The starting design was a 118-residue nanobody set against Gar1, an H/ACA RNA-protein complex protein from Thermoprotei. The interfaces described here were generated by a model, and every effect on binding was predicted from them rather than measured.

Target sequence: MRRLGKVIRAKGRKIIVKATFAPRINQIVYGYDLNPIGRIADVFGPVNSPYVSVLLNVNVNGTKYLGRYLFIKPGFRHRR

Starting nanobody: EVQLVESGGGLVQPGGSLRLSCAASGYTVSTSANGWYRQAPGKGREFVAAIFSDGEENYADSVKGRFTISRDNSKNTVYLQMNSLRAEDTAVYYCAALPDYSDEFRYWGQGTQVTVSS

A model of the two together, with the target as the first chain:
Amino acid sequence: MRRLGKVIRAKGRKIIVKATFAPRINQIVYGYDLNPIGRIADVFGPVNSPYVSVLLNVNVNGTKYLGRYLFIKPGFRHRR
Amino acid sequence: EVQLVESGGGLVQPGGSLRLSCAASGYTVSTSANGWYRQAPGKGREFVAAIFSDGEENYADSVKGRFTISRDNSKNTVYLQMNSLRAEDTAVYYCAALPDYSDEFRYWGQGTQVTVSS
Repeated sequence: MRRLGKVIRAKGRKIIVKATFAPRINQIVYGYDLNPIGRIADVFGPVNSPYVSVLLNVNVNGTKYLGRYLFIKPGFRHRR
Repeated sequence: EVQLVESGGGLVQPGGSLRLSCAASGYTVSTSANGWYRQAPGKGREFVAAIFSDGEENYADSVKGRFTISRDNSKNTVYLQMNSLRAEDTAVYYCAALPDYSDEFRYWGQGTQVTVSS
């Protein structure tokens, strides 16, 4: 699991993460509680510390994640 | 195959302590996210604590300051130290794993019973 960054805003079915790198669109996002909570919807702002919007899964309460780190799996890597 | 075996549960008095262990096989604890959930009778499964590969620890508000998650990478084992136990901590505790290379989102152990009663 790679740490994406902290949730800085939650509104409706979207949350905003202040990230330390630019993730790929549609990557599954995991909460601090190990739940898959949504997918990367958009990446914007500074290249070295982007803002990342996450479209939440149905019935996920985005305010639960405010101020918490979110995580993604690292990019797929074939056999070593 | 991924296997998780919980141990260390039992009966304890309020204010007491227990240490739960989760022996993992089929994946590497140090490169994965691992955690603990619990389920009281008639209730849904509730998040307790998680530890991520980078060492980030997360706790449910109800256990903060009383429970500590840790791991021993050389033993491929995850621990939950539970202090100042209360009756409301009574539940079956499940180890959970989220390996990076697995197709499944989460793996679960079979659980270990913790009962806090006078």

Numbering runs sequentially along each chain, without an antibody scheme. The nanobody sat over the target's loop from Tyr32 to Pro36 and the neighboring strands. Its framework residues Tyr37 and Phe47 met that loop, while CDR2 covered the target's Met1, Tyr32, Leu34 and Phe71 and formed salt bridges with Arg3. CDR3 stretched across the target's Ile28, Tyr30 and Leu34 and reached Lys73 and Pro74.

## Candidate 1: N58Y

The binder's Asn58, in CDR2, rested against the target's Tyr32. Computationally, the binder carrying N58Y bound more favorably than the starting design, and the substitution was kept.

Tyr58 touched both Tyr32 and Phe71 of the target, suggesting that a broad ring covered this aromatic patch better than a small amide. Elsewhere, the binder's Glu56 stopped packing against the target's Arg3, and Arg106 traded its hydrogen bond to the target's Asn35 for one to the Leu34 backbone.

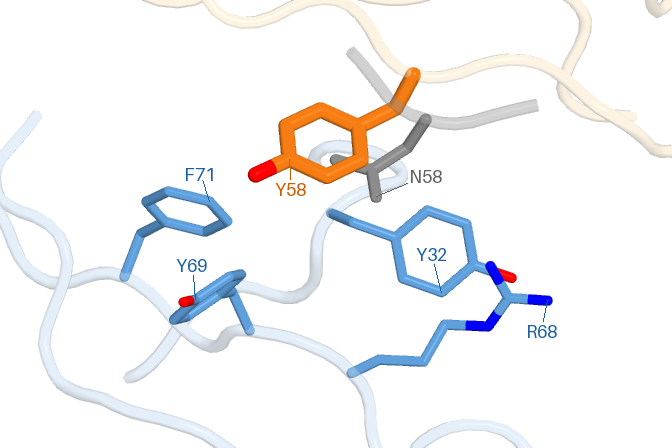
N58Y beside the target's Tyr32 and Phe71, with the old side chain gray, the new one orange and target residues blue. Throughout, dashed lines are the polar contacts of just the one model drawn; a bond that most other predictions lack is treated as absent in the text.

## Candidate 2: F52V and L98I

The binder's Phe52 (CDR2) lay against the target's Met1, Tyr32, Leu34 and Phe71, and Leu98 (CDR3) against Met1, Tyr30 and Leu34. Against the best design so far, F52V with L98I was predicted to leave a far poorer binder.

No reliable pose emerged, and both were dropped. Valine probably could not fill the ring's space, and isoleucine's earlier branch may have fitted badly, but their effects could not be separated.

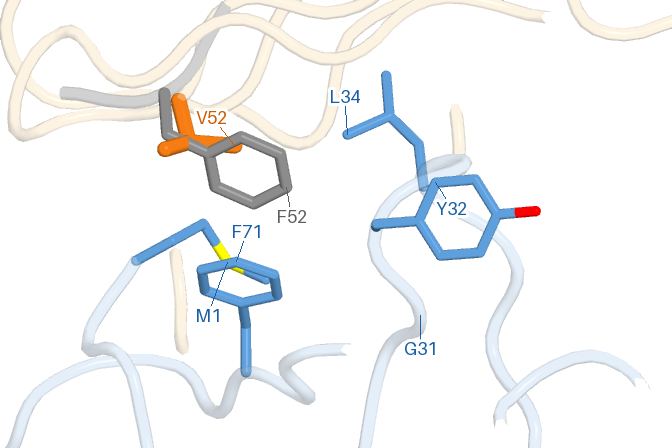
F52V laid onto the earlier pose, near the target's Met1, Tyr32, Leu34 and Phe71.

## Candidate 3: E104L and R106V

In CDR3, Glu104 touched the target's Ile28, while Arg106 leaned on the target's Leu34 and hydrogen-bonded to its backbone. What E104L and R106V did to predicted binding was weaken it greatly.

The binder could not be placed with confidence, and the pair was discarded. Valine lacks arginine's reach and side-chain hydrogen bonds, which may have mattered, though leucine could also have been responsible.

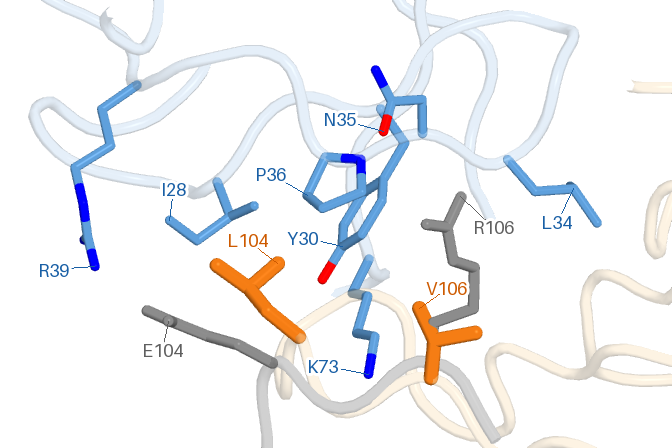
E104L and R106V overlaid on the earlier pose, with the target's Ile28, Leu34 and Arg39.

## Candidate 4: Y58I

The binder's Tyr58 spanned the target's Tyr32 and Phe71. In terms of binding the target, Y58I presumably made the nanobody far inferior to the best design so far.

The model settled on no clear pose, so tyrosine stayed. Hydrophobicity alone seemed insufficient here, perhaps because a short, branched side chain could not bridge the target's rings.

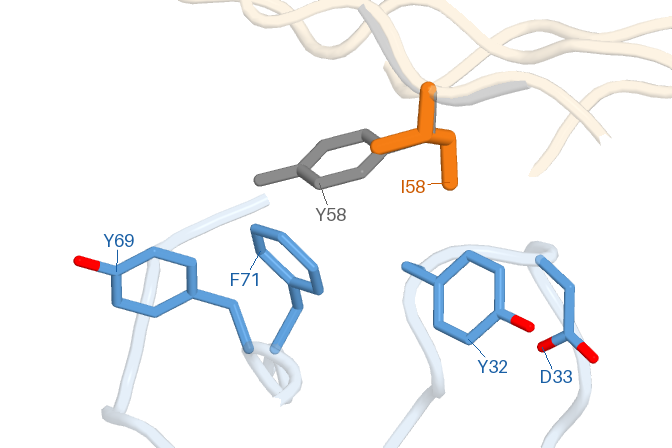
Y58I superimposed on the earlier pose, beside the target's Tyr32 and Phe71.

## Candidate 5: S102G

Ser102, in CDR3, hydrogen-bonded to the target's Lys73 through both backbone and side chain. Versus the best design so far, S102G was predicted to bind better, and it was carried forward.

Gly102 made no lasting contact with the target, so the contacts did not explain the gain. Glycine allows backbone angles that other residues resist, and may have let the loop settle more comfortably.

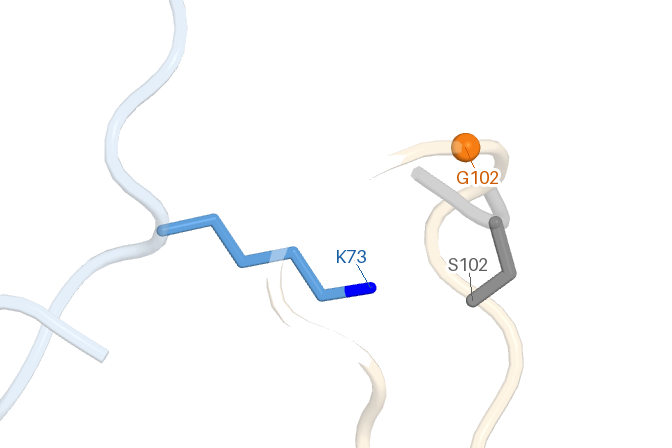
S102G next to the target's Lys73.

## Candidate 6: Y58I with Gly102 in place

Y58I was tried on the updated design, again replacing the ring that met the target's Tyr32 and Phe71. Computationally, this binder compared very unfavorably with the best design so far and was set aside.

Ile58 kept the target's Tyr32 but missed Phe71. The pose shifted, and the binder's Phe52 lost the target's Met1, suggesting that Tyr58 helped position the rest of CDR2.

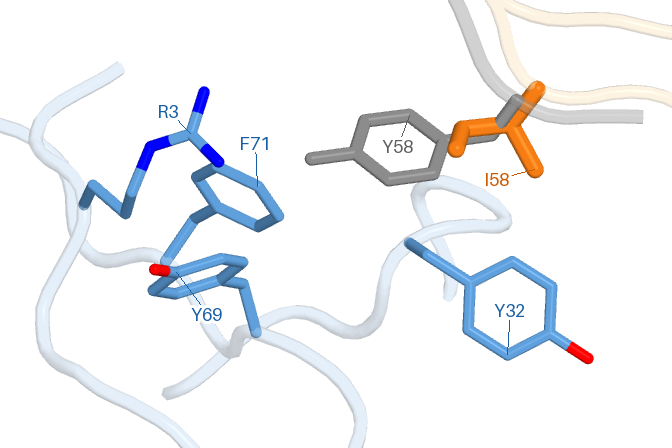
Y58I among the target's Arg3, Tyr32, Tyr69 and Phe71.

## Candidate 7: A33G and F52Y

The binder's Ala33, in CDR1, only grazed the target's Met1 and Leu34, while Phe52 nestled among Met1, Tyr32, Leu34 and Phe71. Against the best design so far, A33G with F52Y was predicted to give a better binder. Both were kept.

Gly33 remained marginal. Tyr52 preserved the ring's contacts and added hydrogen bonds to the backbone of the target's Gly31 and Leu34. The binder's Thr31 and Ser53 gained hydrogen bonds to the backbone of the target's Met1, while Asp100 lost its own. A hydroxyl meeting backbone at the edge of a hydrophobic patch was a plausible benefit, but neither substitution was tested alone.

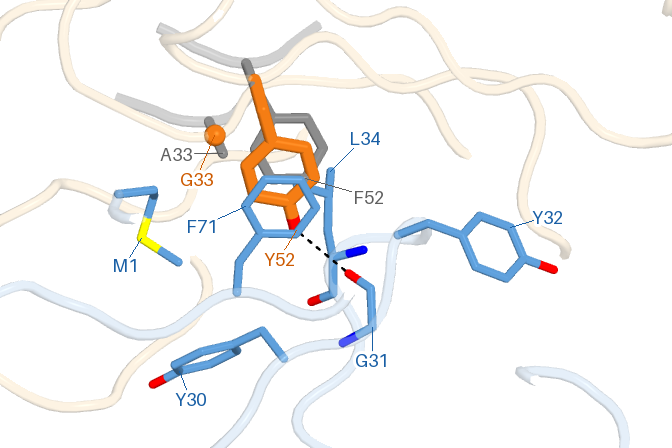
F52Y and A33G with the target's Met1, Gly31, Tyr32, Leu34 and Phe71.

## Candidate 8: Y58M and E104W

The binder's Tyr58 still covered the target's Tyr32 and Phe71. By now Glu104 touched the target's Ile28, made a backbone hydrogen bond to Tyr30 and formed a salt bridge with Arg39. The computed effect of Y58M with E104W was to weaken binding sharply.

No dependable pose was found, and neither was retained. Methionine gave up the ring, and tryptophan replaced a charge with bulk, so either could have been costly.

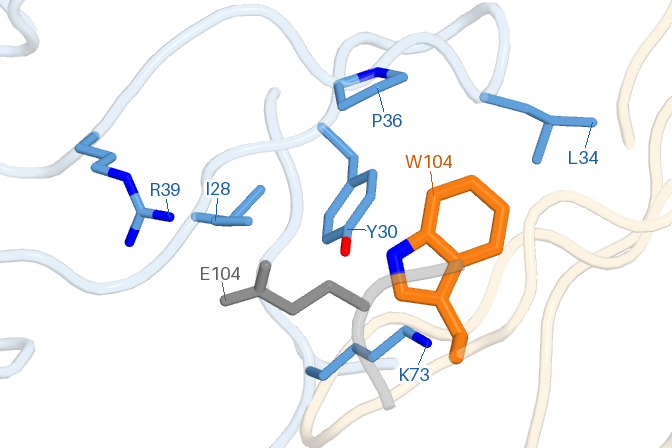
E104W laid onto the earlier pose, near the target's Ile28, Tyr30 and Arg39.

## Candidate 9: P99Y

Pro99, in CDR3, made a backbone hydrogen bond to the target's Lys73. For binding the target, P99Y presumably left the nanobody well below the best design so far, and proline stayed.

Tyr99 only brushed that lysine. Farther along the loop, Asp103 lost its backbone hydrogen bond to the target's Lys73, and Glu104 lost its bonds to the target's Tyr30 and Arg39. Proline's rigidity probably held CDR3 in the shape these contacts required.

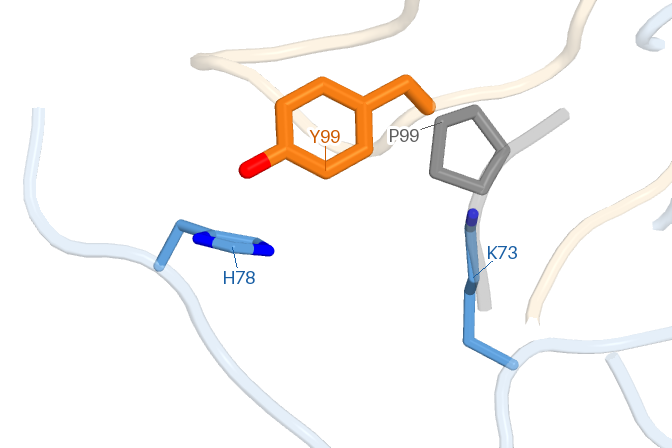
P99Y near the target's Lys73 and His78.

## Candidate 10: G33L and L98Y

The binder's Gly33 lay just within reach of the target's Met1 and Leu34, and Leu98 pressed against Met1, Tyr30, Leu34 and Lys73. Versus the best design so far, G33L with L98Y was expected to bind far worse.

The pose became uncertain, and both were rejected. Each added bulk near the same target residues, so crowding was a plausible cause.

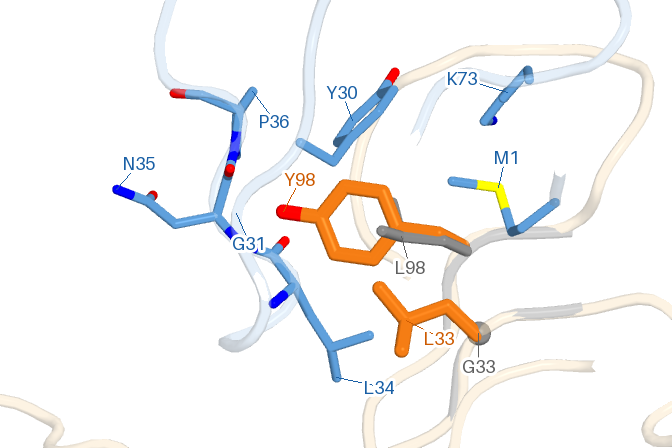
L98Y and G33L overlaid on the earlier pose, with the target's Met1, Tyr30, Leu34 and Lys73.

## Candidate 11: Y52H and E104N

The binder's Tyr52 filled the patch around the target's Leu34 and bonded to its backbone, while Glu104 met the target's Ile28, Tyr30 and Arg39. Computationally, the binder carrying Y52H and E104N bound much less favorably than the best design so far.

It had no trustworthy pose and was dropped. Histidine is smaller and more polar than tyrosine, and asparagine cannot form a salt bridge, but the loss could not be assigned to either.

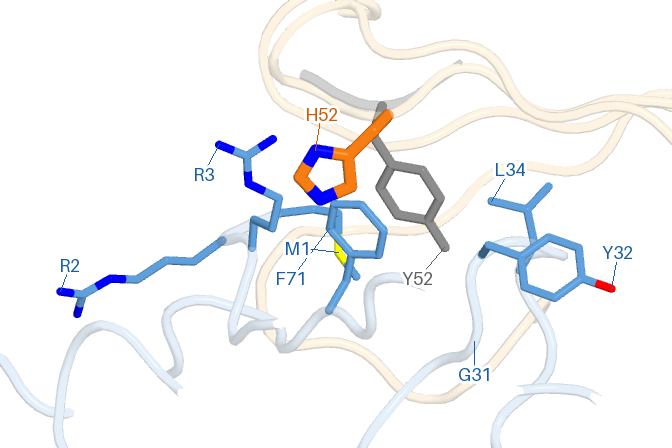
Y52H superimposed on the earlier pose, among the target's Met1, Gly31, Tyr32, Leu34 and Phe71.

## Candidate 12: E56N

Glu56, in CDR2, by this point had only slight contact with the target's Arg3. Against the best design so far, E56N was predicted to make a much poorer binder and was not kept.

The model could not place it reliably. So faint an original contact did not explain so large a loss.

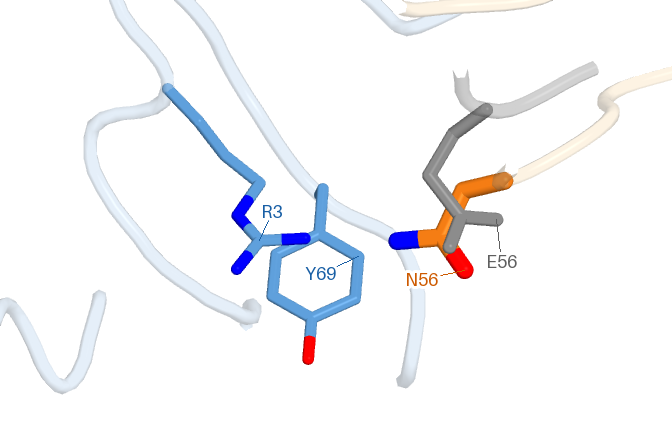
E56N beside the target's Arg3 and Tyr69.

## Candidate 13: A50W

Ala50, in CDR2, sat against the target's Leu34. What A50W did to modelled binding was weaken it severely, so alanine remained.

No convincing pose formed. Where a methyl group already reached the target, there was probably no room for tryptophan's double ring.

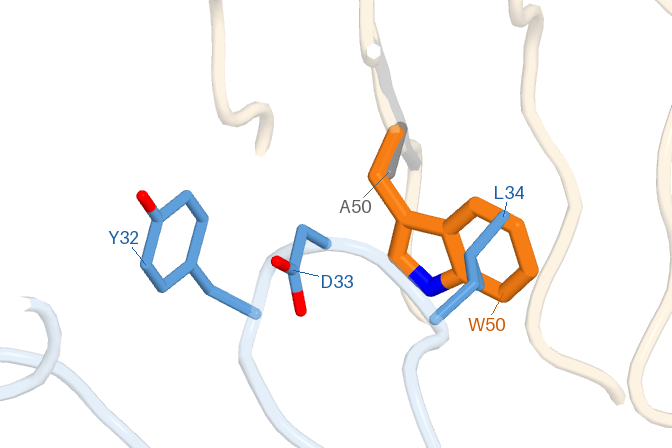
A50W laid onto the earlier pose, against the target's Tyr32, Asp33 and Leu34.

## Candidate 14: S32N and Y101L

The binder's Ser32 (CDR1) skimmed the target's Met1, and Tyr101 (CDR3) had no consistent target contact. In terms of binding, S32N with Y101L presumably made the nanobody far inferior to the best design so far.

Its placement was unresolved, and both were discarded. The contacts offered little explanation, although either residue might have supported the shape of its loop.

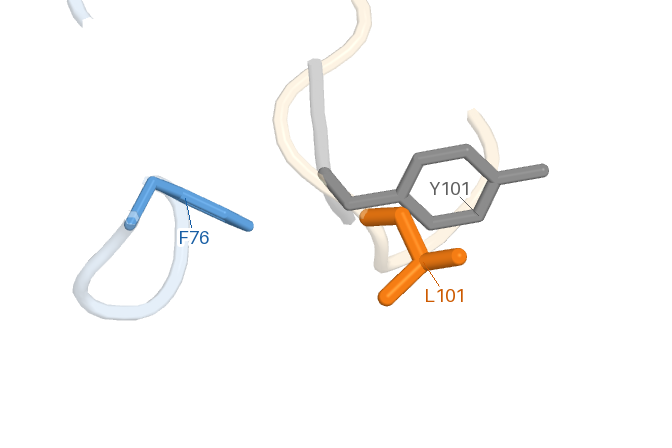
Y101L near the target's Phe76.

## Candidate 15: T31N

Thr31, in CDR1, shared a backbone-to-backbone hydrogen bond with the target's Met1. Versus the best design so far, T31N was predicted to bind much worse, and threonine stayed.

No firm pose emerged. Asparagine could in principle make the same bond, so the cause may have been its different backbone preferences.

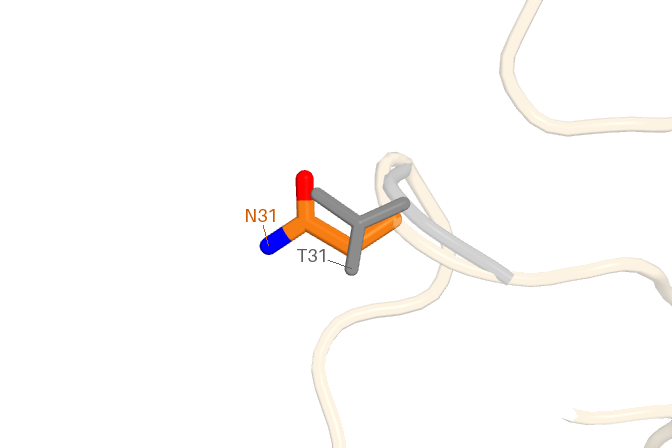
T31N overlaid on the earlier pose, with no target residue close enough to draw.

## Candidate 16: Y58N

Y58N restored the original asparagine in place of the ring touching the target's Tyr32 and Phe71. Computationally, this binder compared very poorly with the best design so far, and the reversal was not adopted.

Asn58 kept the target's Tyr32 and hydrogen-bonded to Arg68, while the binder's Arg106 regained its bond to the target's Asn35. These polar gains apparently could not make up for losing the ring and its contact with the target's Phe71.

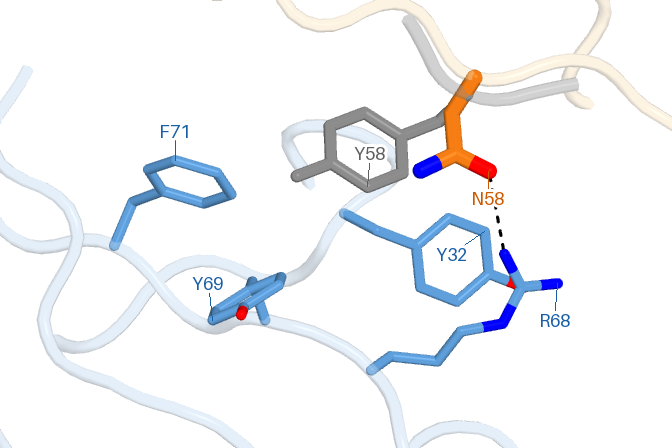
Y58N with the target's Tyr32, Arg68 and Phe71.

## Candidate 17: E56S and D100A

The binder's Glu56 lay at the fringe of the target's Arg3, and Asp100, in CDR3, rested on the target's Pro74. Against the best design so far, E56S with D100A was predicted to yield a better binder, and both were carried forward.

Ser56 lightly touched the target's Phe71, and Ala100 kept the contact with Pro74. The binder's Tyr52 lost its hydrogen bond to the target's Leu34. Alanine may have suited the nonpolar proline better than a charged group did, though the credit could not be divided. The result also suggested that lost charge alone did not account for E56N.

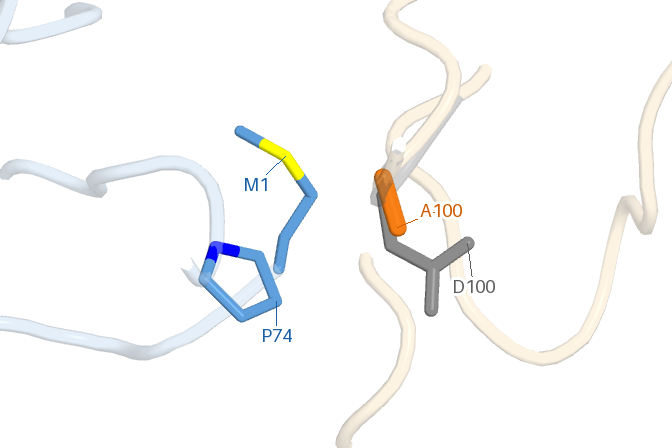
D100A beside the target's Met1 and Pro74.

## Candidate 18: R106Y

The binder's Arg106 lay along the target's Leu34 and hydrogen-bonded to its backbone. The predicted effect of R106Y was to weaken binding greatly, so arginine was retained.

Tyr106 met the target's Pro36 instead, and the pose shifted. Arginine's long, flexible chain and polar tip probably allowed a combination of packing and hydrogen bonding that a rigid ring could not reproduce.

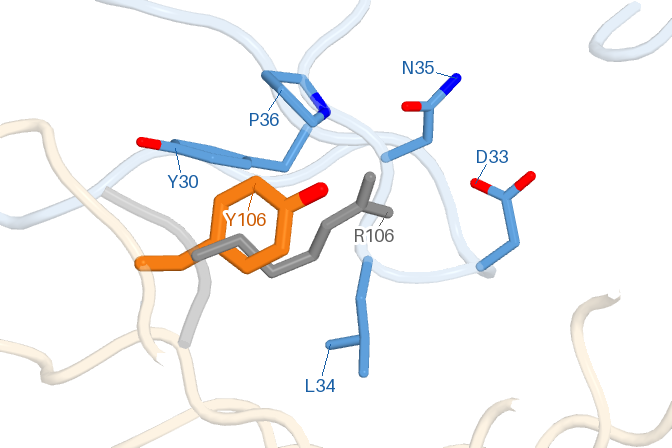
R106Y near the target's Leu34, Asn35 and Pro36.

## The final design and what Gar1 favors

Candidate 17 was the best overall, carrying A33G, F52Y, E56S, N58Y, D100A and S102G. It was predicted to bind far better than the starting design, with a confidently modelled interface.

Final nanobody: EVQLVESGGGLVQPGGSLRLSCAASGYTVSTSGNGWYRQAPGKGREFVAAIYSDGSEYYADSVKGRFTISRDNSKNTVYLQMNSLRAEDTAVYYCAALPAYGDEFRYWGQGTQVTVSS

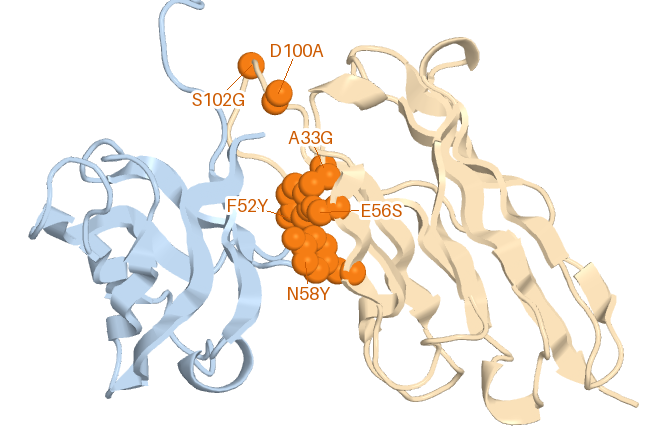
The final complex, with the target pale blue, the binder pale orange and side chains that differ from the start as orange spheres.

The predictions favored aromatic cover for the target's Met1, Tyr32, Leu34 and Phe71. The clearest case was tyrosine at binder position 58, which outdid both asparagine and isoleucine. Tyr52 added a hydrogen bond to the target's Gly31 backbone, and Leu98 covered the target's Tyr30 and Leu34, though both positions were only changed in pairs. Close by, the favored design kept positions 33 and 50 small.

Around that core, the predictions favored polar partners for the target's backbone: Thr31 and Ser53 for Met1, Tyr37 for Asp33, and Arg106 for Leu34. The binder's Asp54 and Glu104 paired with the target's Arg3 and Arg39, though neither was tested alone. In CDR3, rigid Pro99 and flexible Gly102 suited a loop whose backbone held the target's Lys73, with Ala100 and Tyr101 against Pro74.

The predictions argued against adding bulk near the target's Leu34, removing the ring at binder position 58, or replacing Pro99 or Arg106 with tyrosine. They also counseled care at the edges, where asparagine at binder position 31 or 56 was enough to unsettle the modelled complex.